Q: What surface of the target does this binder cover?

A: A mostly helical face of the S23 ribosomal protein from Cyanophyceae, along with its C-terminal tail. The binder is a nanobody that engages it chiefly through CDR3. All structures and binding effects here are computed, not measured.

Q: These are the sequences, each numbered sequentially rather than by an antibody scheme.

Target: MSQFLTRKQRYIIDQLPIRLGGIAANLARVNSFGKNPKNSKLVASLLRESAWFIEWSAPDTSLEFALELVEIQRQIVRWLADWSRIWNDELEREIVLAKSQNWSESLLIRSGLLEP

Starting nanobody: QVQLQESGGGLVQAGGSLRLSCAASGRTDSLKAMGWFRQAPGKEREFVATINWSSGSTYYTDSVKGRFTISRDNAKNTVYLQMNSLKPDDTAVYYCAAAPVPFYGGVPAYFYDYWGQGTQVTVSS

Predicted starting complex, target first:
Amino acid sequence: MSQFLTRKQRYIIDQLPIRLGGIAANLARVNSFGKNPKNSKLVASLLRESAWFIEWSAPDTSLEFALELVEIQRQIVRWLADWSRIWNDELEREIVLAKSQNWSESLLIRSGLLEP
Amino acid sequence: QVQLQESGGGLVQAGGSLRLSCAASGRTDSLKAMGWFRQAPGKEREFVATINWSSGSTYYTDSVKGRFTISRDNAKNTVYLQMNSLKPDDTAVYYCAAAPVPFYGGVPAYFYDYWGQGTQVTVSS
């Protein structure tokens, strides 16, 4: 019998370190794919998926870490609410890429995926 | 944006050795980890080995530990899989893959953005 799992159902099967790593991977993709101005739609979808993954993982983290994740999510939502302006302004686009890369690196450290 | 090309597959007797290579080209500065997966006929693609670009740390699935070694040549942007003491169960198409974040351990395939075409490894009994 075929299994038709929702995106959320597929995501929450993984352990928390993997789930946090998935957010980090998407945010790294924002930086790398976003260097090509033609990738506006792809970058927006990666940010949106990152916000969903934060929503689905933050409750399983410590309060302090959950607050950090929610701040990332809030910034992503603000960018997406004004996406055409953000993406078409070179300076704003560079900020999106740089912040996303920094968040990716921070999340990887917090995830435990860098440790045996 | 990144191309991966595997080579080194072939037919070998049980107990023999092969060395697979995977050359990365294009925008390789975004790659932070590389690894090998394999898929035998009628089976799902499975993780074999990974190497973290920044730390050099390696991780192997249990069935290949002690027999396979993953390594890299930074100057050539190339990853190798040295496969020793090959068994018929190692027969599969081997895929090179690359990820945009570093990690230790086995991670799901969706972490990997780029995949090679695959190279066939056949181990005869």

Each design is compared with the parent sequence, the best so far. Is G106Q/Y112F likely to hurt the interaction?

A: No, it is predicted to help, and this becomes the parent sequence. The contacts do not explain why: before and after, binder position 106 only grazes target Ile18, and position 112 only grazes target Arg29.

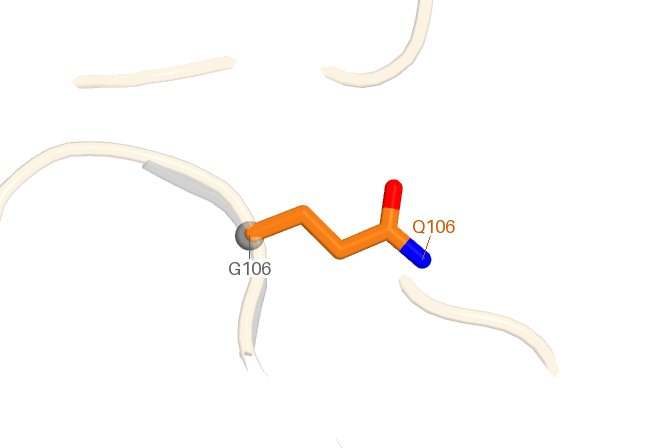
G106Q, with the old side chain gray and the new one orange; target residues, blue in these close-ups, are too distant to appear here. Here and below, any dashes link polar atoms that lie close in one sampled model; a bond that most other predictions lack is treated as absent in the text.

Q: Is binding diminished in the D29S/P100L/Y104F/Q106G variant?

A: No, predicted binding is about the same, so the parent sequence stays. Binder Phe104 keeps the tyrosine's backbone hydrogen bond to target Leu113 and its contacts with Glu115 and Pro116, suggesting the hydroxyl is dispensable. Binder Leu100 meets target Arg29 as proline does, and positions 29 and 106 contribute little either way.

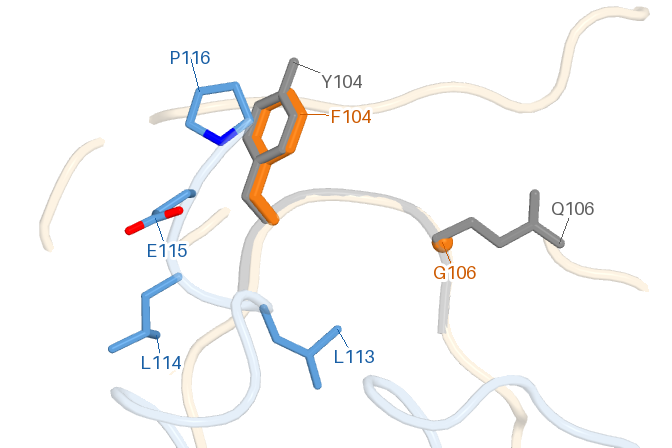
Y104F/Q106G with target Leu113, Leu114, Glu115 and Pro116.

Q: Is P102A/F103H/Y110G/F112P better, worse or the same?

A: Far worse in the prediction, which finds no reliable placement for the binder. In the parent sequence, Pro102 rests against target Leu108 and Leu114, while Tyr110 hydrogen-bonds to target Asp14. Shrinking both may remove important support, though all four substitutions could disturb CDR3's shape.

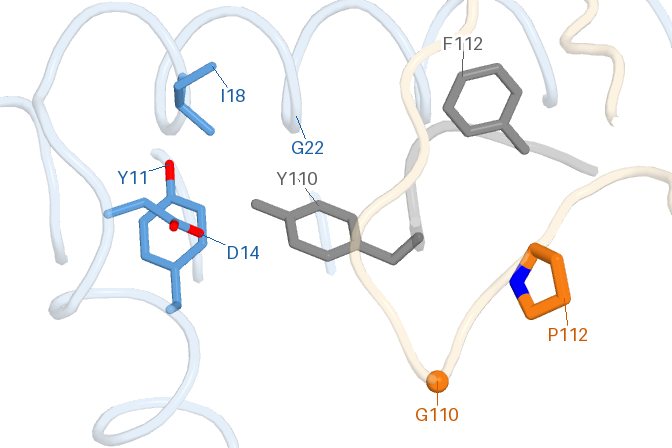
Y110G/F112P laid onto the parent's pose, with target Tyr11, Asp14, Ile18 and Gly22.

Q: Does S30D/P100L/Y104M/G105V impair binding?

A: No, it improves predicted binding, and all four substitutions carry forward. In CDR1, where serine only brushes target Ser32, Asp30 hydrogen-bonds to it and forms a salt bridge with target Lys35. Binder Leu100 now reaches beyond target Arg29 to Ala28, Ser32 and Phe33. On the tail, binder Met104 keeps the backbone bond and adds target Leu114, while Val105 gives target Leu113 a nonpolar partner that glycine cannot. No substitution earns the credit alone, and P100L also appears in the earlier neutral design.

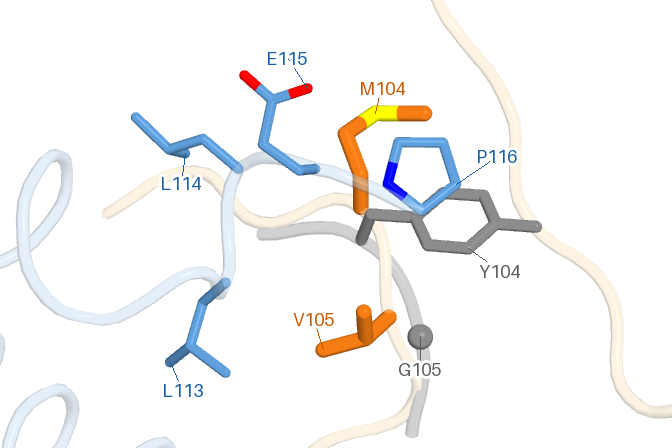
Y104M/G105V with target Leu113, Leu114, Glu115 and Pro116.

Q: Does D30T/Y110Q make a better or a worse binder?

A: A much worse one, by prediction. Binder Thr30 loses the bonds to target Ser32 and Lys35. Binder Gln110 keeps its backbone bond to target Arg29 but lacks tyrosine's link to Asp14. The pose shifts, perhaps because polar anchors at both ends of the site disappear together.

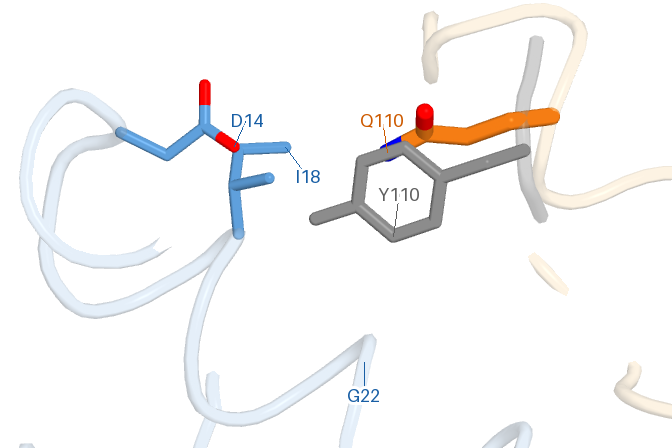
Y110Q with target Asp14, Ile18 and Gly22.

Q: What would you anticipate from R27E/D30T/P108K/D113Y?

A: A large predicted decline. Binder Lys108 gains a salt bridge to target Asp14, but two others go: binder Asp30 to target Lys35, and binder Asp113 to target Arg29. Binder Tyr113 retains only the contact with target Phe33, and Glu27 finds no steady partner. The new charge pair apparently cannot offset the losses.

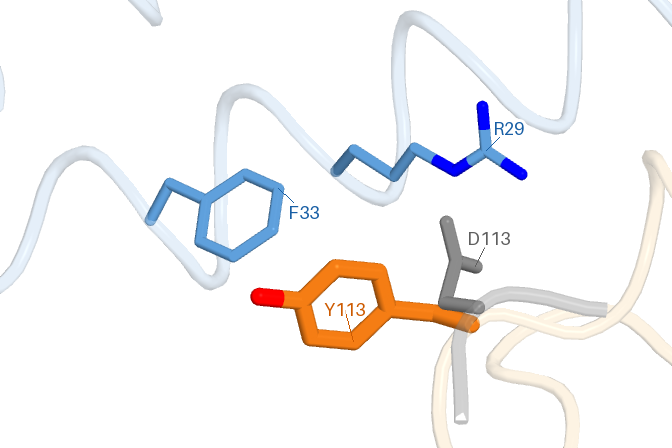
D113Y with target Arg29 and Phe33.

Q: Is D30S/V105Y likely to hurt the interaction?

A: Yes, it is expected to hurt badly. Binder Tyr105 meets target Leu113 as valine does, gaining no partners for its bulk. Binder Ser30 gives up the bonds to target Ser32 and Lys35, and Leu100 loses target Phe33. The missing carboxylate is a plausible cause, though tyrosine may contribute.

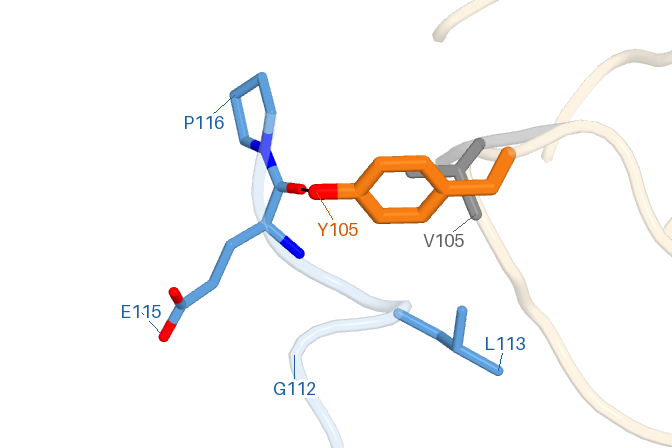
V105Y with target Gly112, Leu113, Glu115 and Pro116.

Q: Is binding diminished with L100T/V105W/P108N/F112D?

A: Yes, predicted binding falls sharply, and no dependable binding arrangement emerges. The parent's Leu100 covers target Ala28, Arg29, Ser32 and Phe33, and its Pro108 lies against target Ile18. Polar replacements may suit those surfaces poorly, but the bulky Trp105 and charged Asp112 could also be responsible.

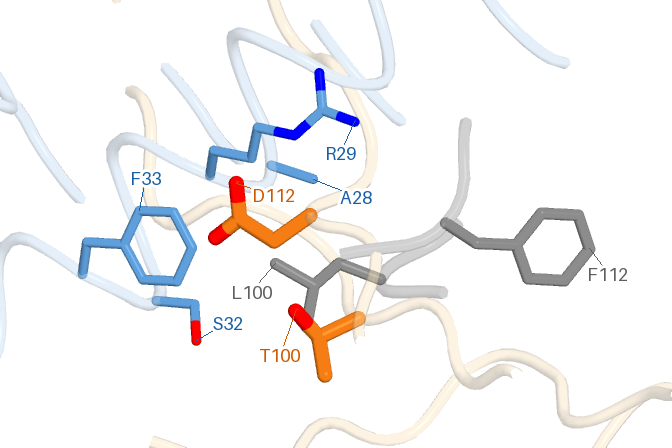
L100T/F112D laid onto the parent's pose, with target Ala28, Arg29, Ser32 and Phe33.

Q: How does V105H/P108E compare with the parent sequence?

A: It is predicted to be far worse. Binder His105 still touches target Leu113, but Glu108 loses proline's contact with target Ile18. The pose moves, and binder Val107 also leaves that isoleucine. A carboxylate is probably a poor match for this nonpolar spot near the acidic target Asp14.

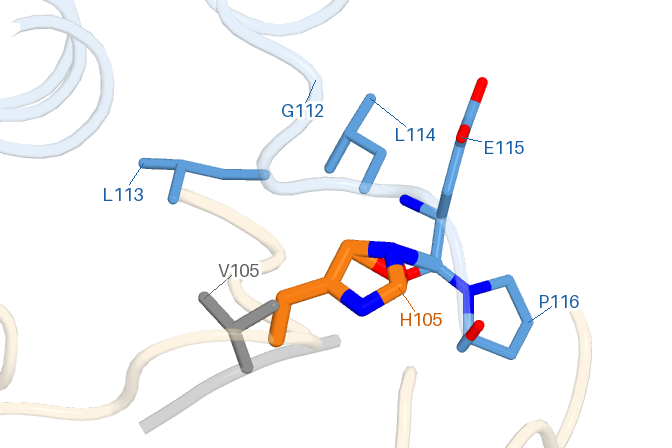
V105H with target Gly112, Leu113, Leu114, Glu115 and Pro116.

Q: Does P102I/Q106E/F112M/Y114K impair binding?

A: Yes, severely in the model. Binder Ile102 keeps target Leu108 and trades Leu114 for Ala25 and Ala28, while Glu106 settles against target Ile18 and Leu113. Binder Met112 and Lys114 offer little. The pose shifts, bringing CDR2 into hydrogen bonds with target Glu115 but breaking binder Asp30's links to target Ser32 and Lys35. The new contacts seem to cost an established anchor.

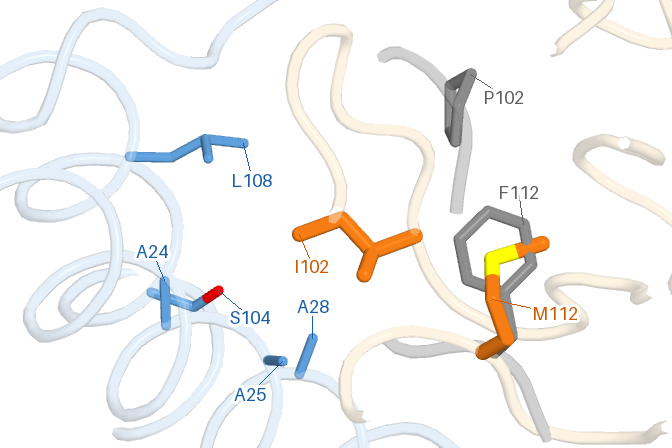
P102I/F112M, with the old binder laid onto the new pose beside target Ala24, Ala25, Ala28, Ser104 and Leu108.

Q: Does S55K/V101L/V107G/A109P give a better or a worse binder?

A: A far worse one, as computed. Binder Leu101 adds target Ala24 to valine's partners, Ala25 and Leu108, but Gly107 abandons target Ile18. Binder positions 55 and 109 make no lasting contact before or after. Target Phe33 and Gly22 also lose partners, suggesting that the larger leucine or the altered backbone flexibility reseats CDR3.

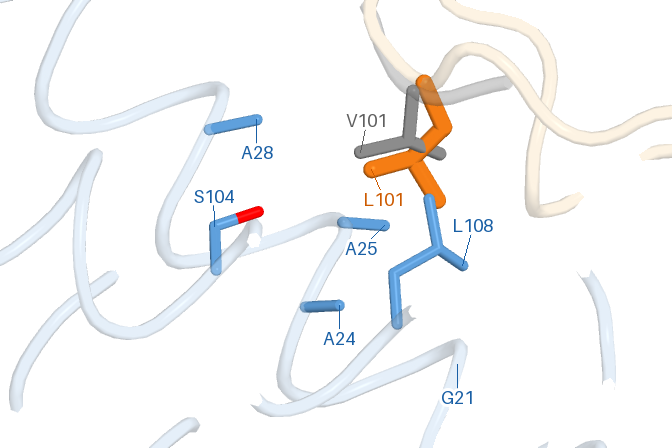
V101L with target Gly21, Ala24, Ala25, Ala28, Ser104 and Leu108.

Q: What outcome would you expect from L31N/Q106G/Y110R/F112Y?

A: A predicted improvement, making this the parent sequence. Binder Arg110 replaces tyrosine's hydrogen bond to target Asp14 with a salt bridge and keeps the backbone bond to target Arg29. Binder Phe103 gains target Gly21 and Leu108, and Tyr59 gains target Pro116, although Val101, Pro102 and Val107 each lose a contact. Binder Asn31 has no steady partner, and positions 106 and 112 revert to their starting residues. The charge pair is an appealing explanation, but it is not tested alone.

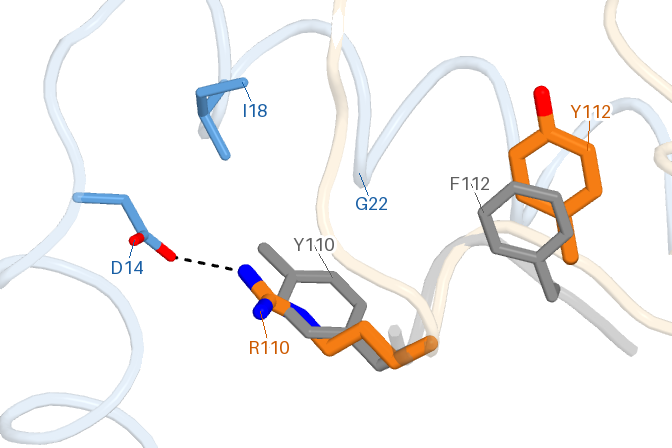
Y110R/F112Y with target Asp14, Ile18 and Gly22.

Q: Is Y59P/L100P/P108L/R110N likely to hurt the interaction?

A: Yes, the predicted loss is large, and the binder's position becomes uncertain. All four substitutions replace contacting residues, including binder Leu100 beside target Phe33 and binder Arg110 opposite target Asp14. Asparagine cannot supply that salt bridge, and proline at 59 may distort a strand, but the causes cannot be separated.

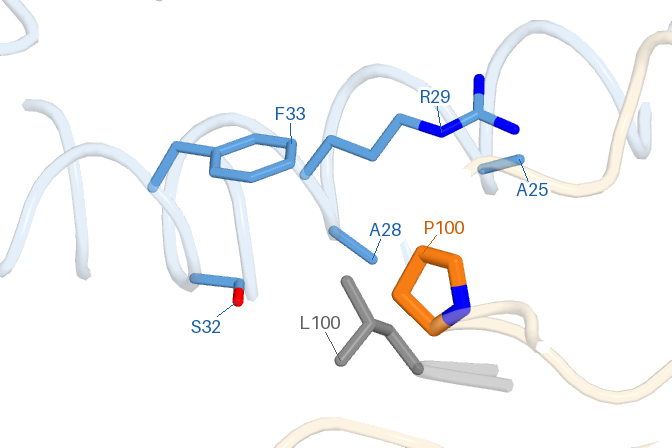
L100P with target Ala25, Ala28, Arg29, Ser32 and Phe33.

Q: Is binding diminished in the L100M/F103I variant?

A: Yes, predicted binding is weaker. Binder Met100 keeps all of leucine's partners, whereas Ile103 loses target Gly21 and Leu108 and only skims Leu113. Neighboring binder residues regain contacts, yet the pattern suggests that a flat ring fits over the target's glycine better than a branched side chain.

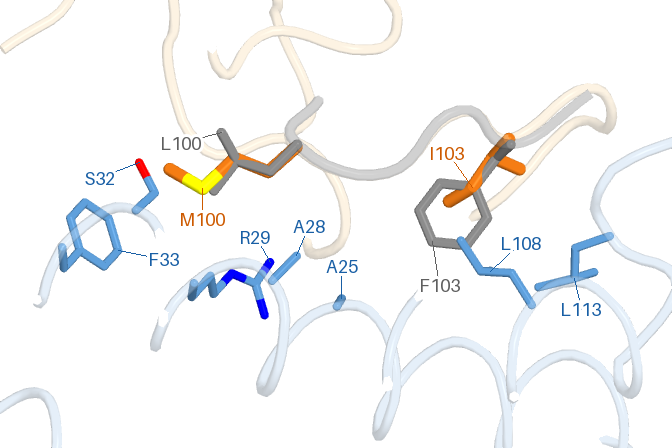
L100M/F103I with target Ala25, Ala28, Arg29, Ser32, Phe33, Leu108 and Leu113.

Q: Is P108V/Y114D better, worse or the same?

A: Worse, by prediction. Binder Val108 loses target Ile18 despite being nonpolar, so proline's shape may matter. Binder Asp114 drops tyrosine's faint contact with target Phe33, which Leu100 also leaves. A new backbone bond from binder Val105 to target Leu113 does not appear to compensate.

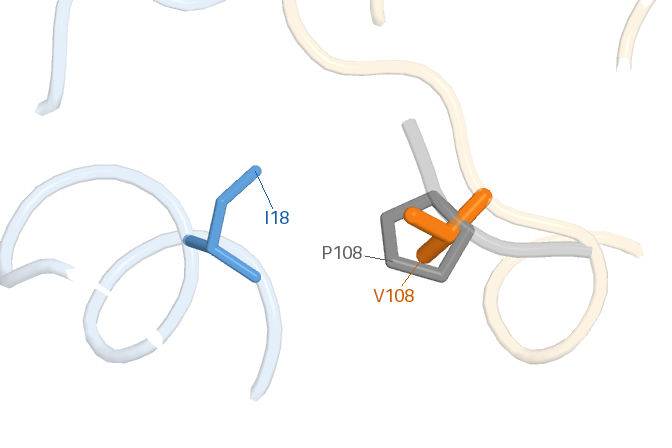
P108V with target Ile18.

Q: Does R27D/D30Q/Y59F/V105M impair binding?

A: Yes, modelled binding is impaired. Binder Phe59 and Met105 preserve their predecessors' contacts with the target's tail, and Asp27 finds no steady partner. Binder Gln30 still hydrogen-bonds to target Ser32 but cannot form the salt bridge with Lys35, and Leu100 loses target Phe33. This suggests that the charge at position 30 matters beyond hydrogen bonding.

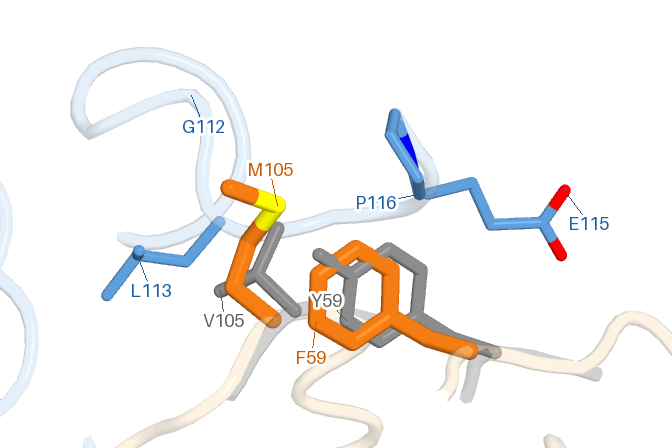
V105M/Y59F with target Gly112, Leu113, Glu115 and Pro116.

Q: Which design is best overall?

A: The one from L31N/Q106G/Y110R/F112Y. It has a confidently modelled interface and is predicted to bind far better than the start, from which it differs by S30D/L31N/P100L/Y104M/G105V/Y110R.

Final nanobody: QVQLQESGGGLVQAGGSLRLSCAASGRTDDNKAMGWFRQAPGKEREFVATINWSSGSTYYTDSVKGRFTISRDNAKNTVYLQMNSLKPDDTAVYYCAAALVPFMVGVPARFYDYWGQGTQVTVSS

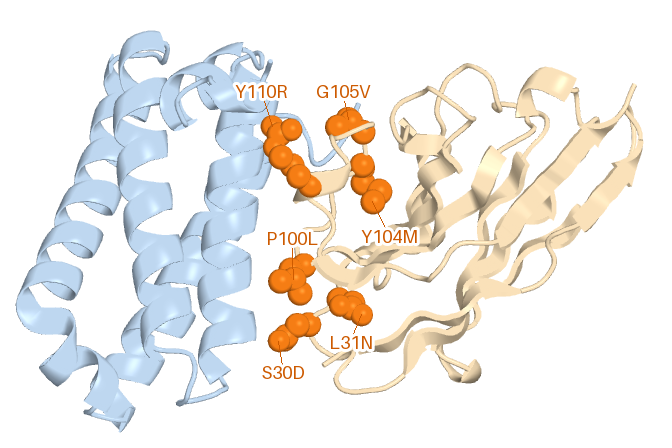
The final complex, with the target pale blue, the binder pale orange and side chains that differ from the start as orange spheres.

Q: What does this target want from a binder?

A: The predictions favor complementary charges around a nonpolar center: binder Asp30 for target Lys35 and Ser32, binder Asp113 for target Arg29, and binder Arg110 for target Asp14, where tyrosine also serves.

Between them, they favor a leucine-like side chain at binder position 100 reaching target Phe33, compact Val101 and Pro102 against target Leu108, the rings of Phe103 and Phe111 over target Gly21, and Pro108 against target Ile18. Along the target's tail, binder position 104 supplies a backbone bond to Leu113 with several different side chains, while Val105 and Tyr59 add nonpolar contact.

The predictions disfavor designs that remove the acid at binder position 30, replace Pro108, put glycine or a neutral amide at 110, or add rings at 105. Extra contacts are no reliable gain when existing anchors are lost. Because every design combines substitutions, each of these preferences remains an inference.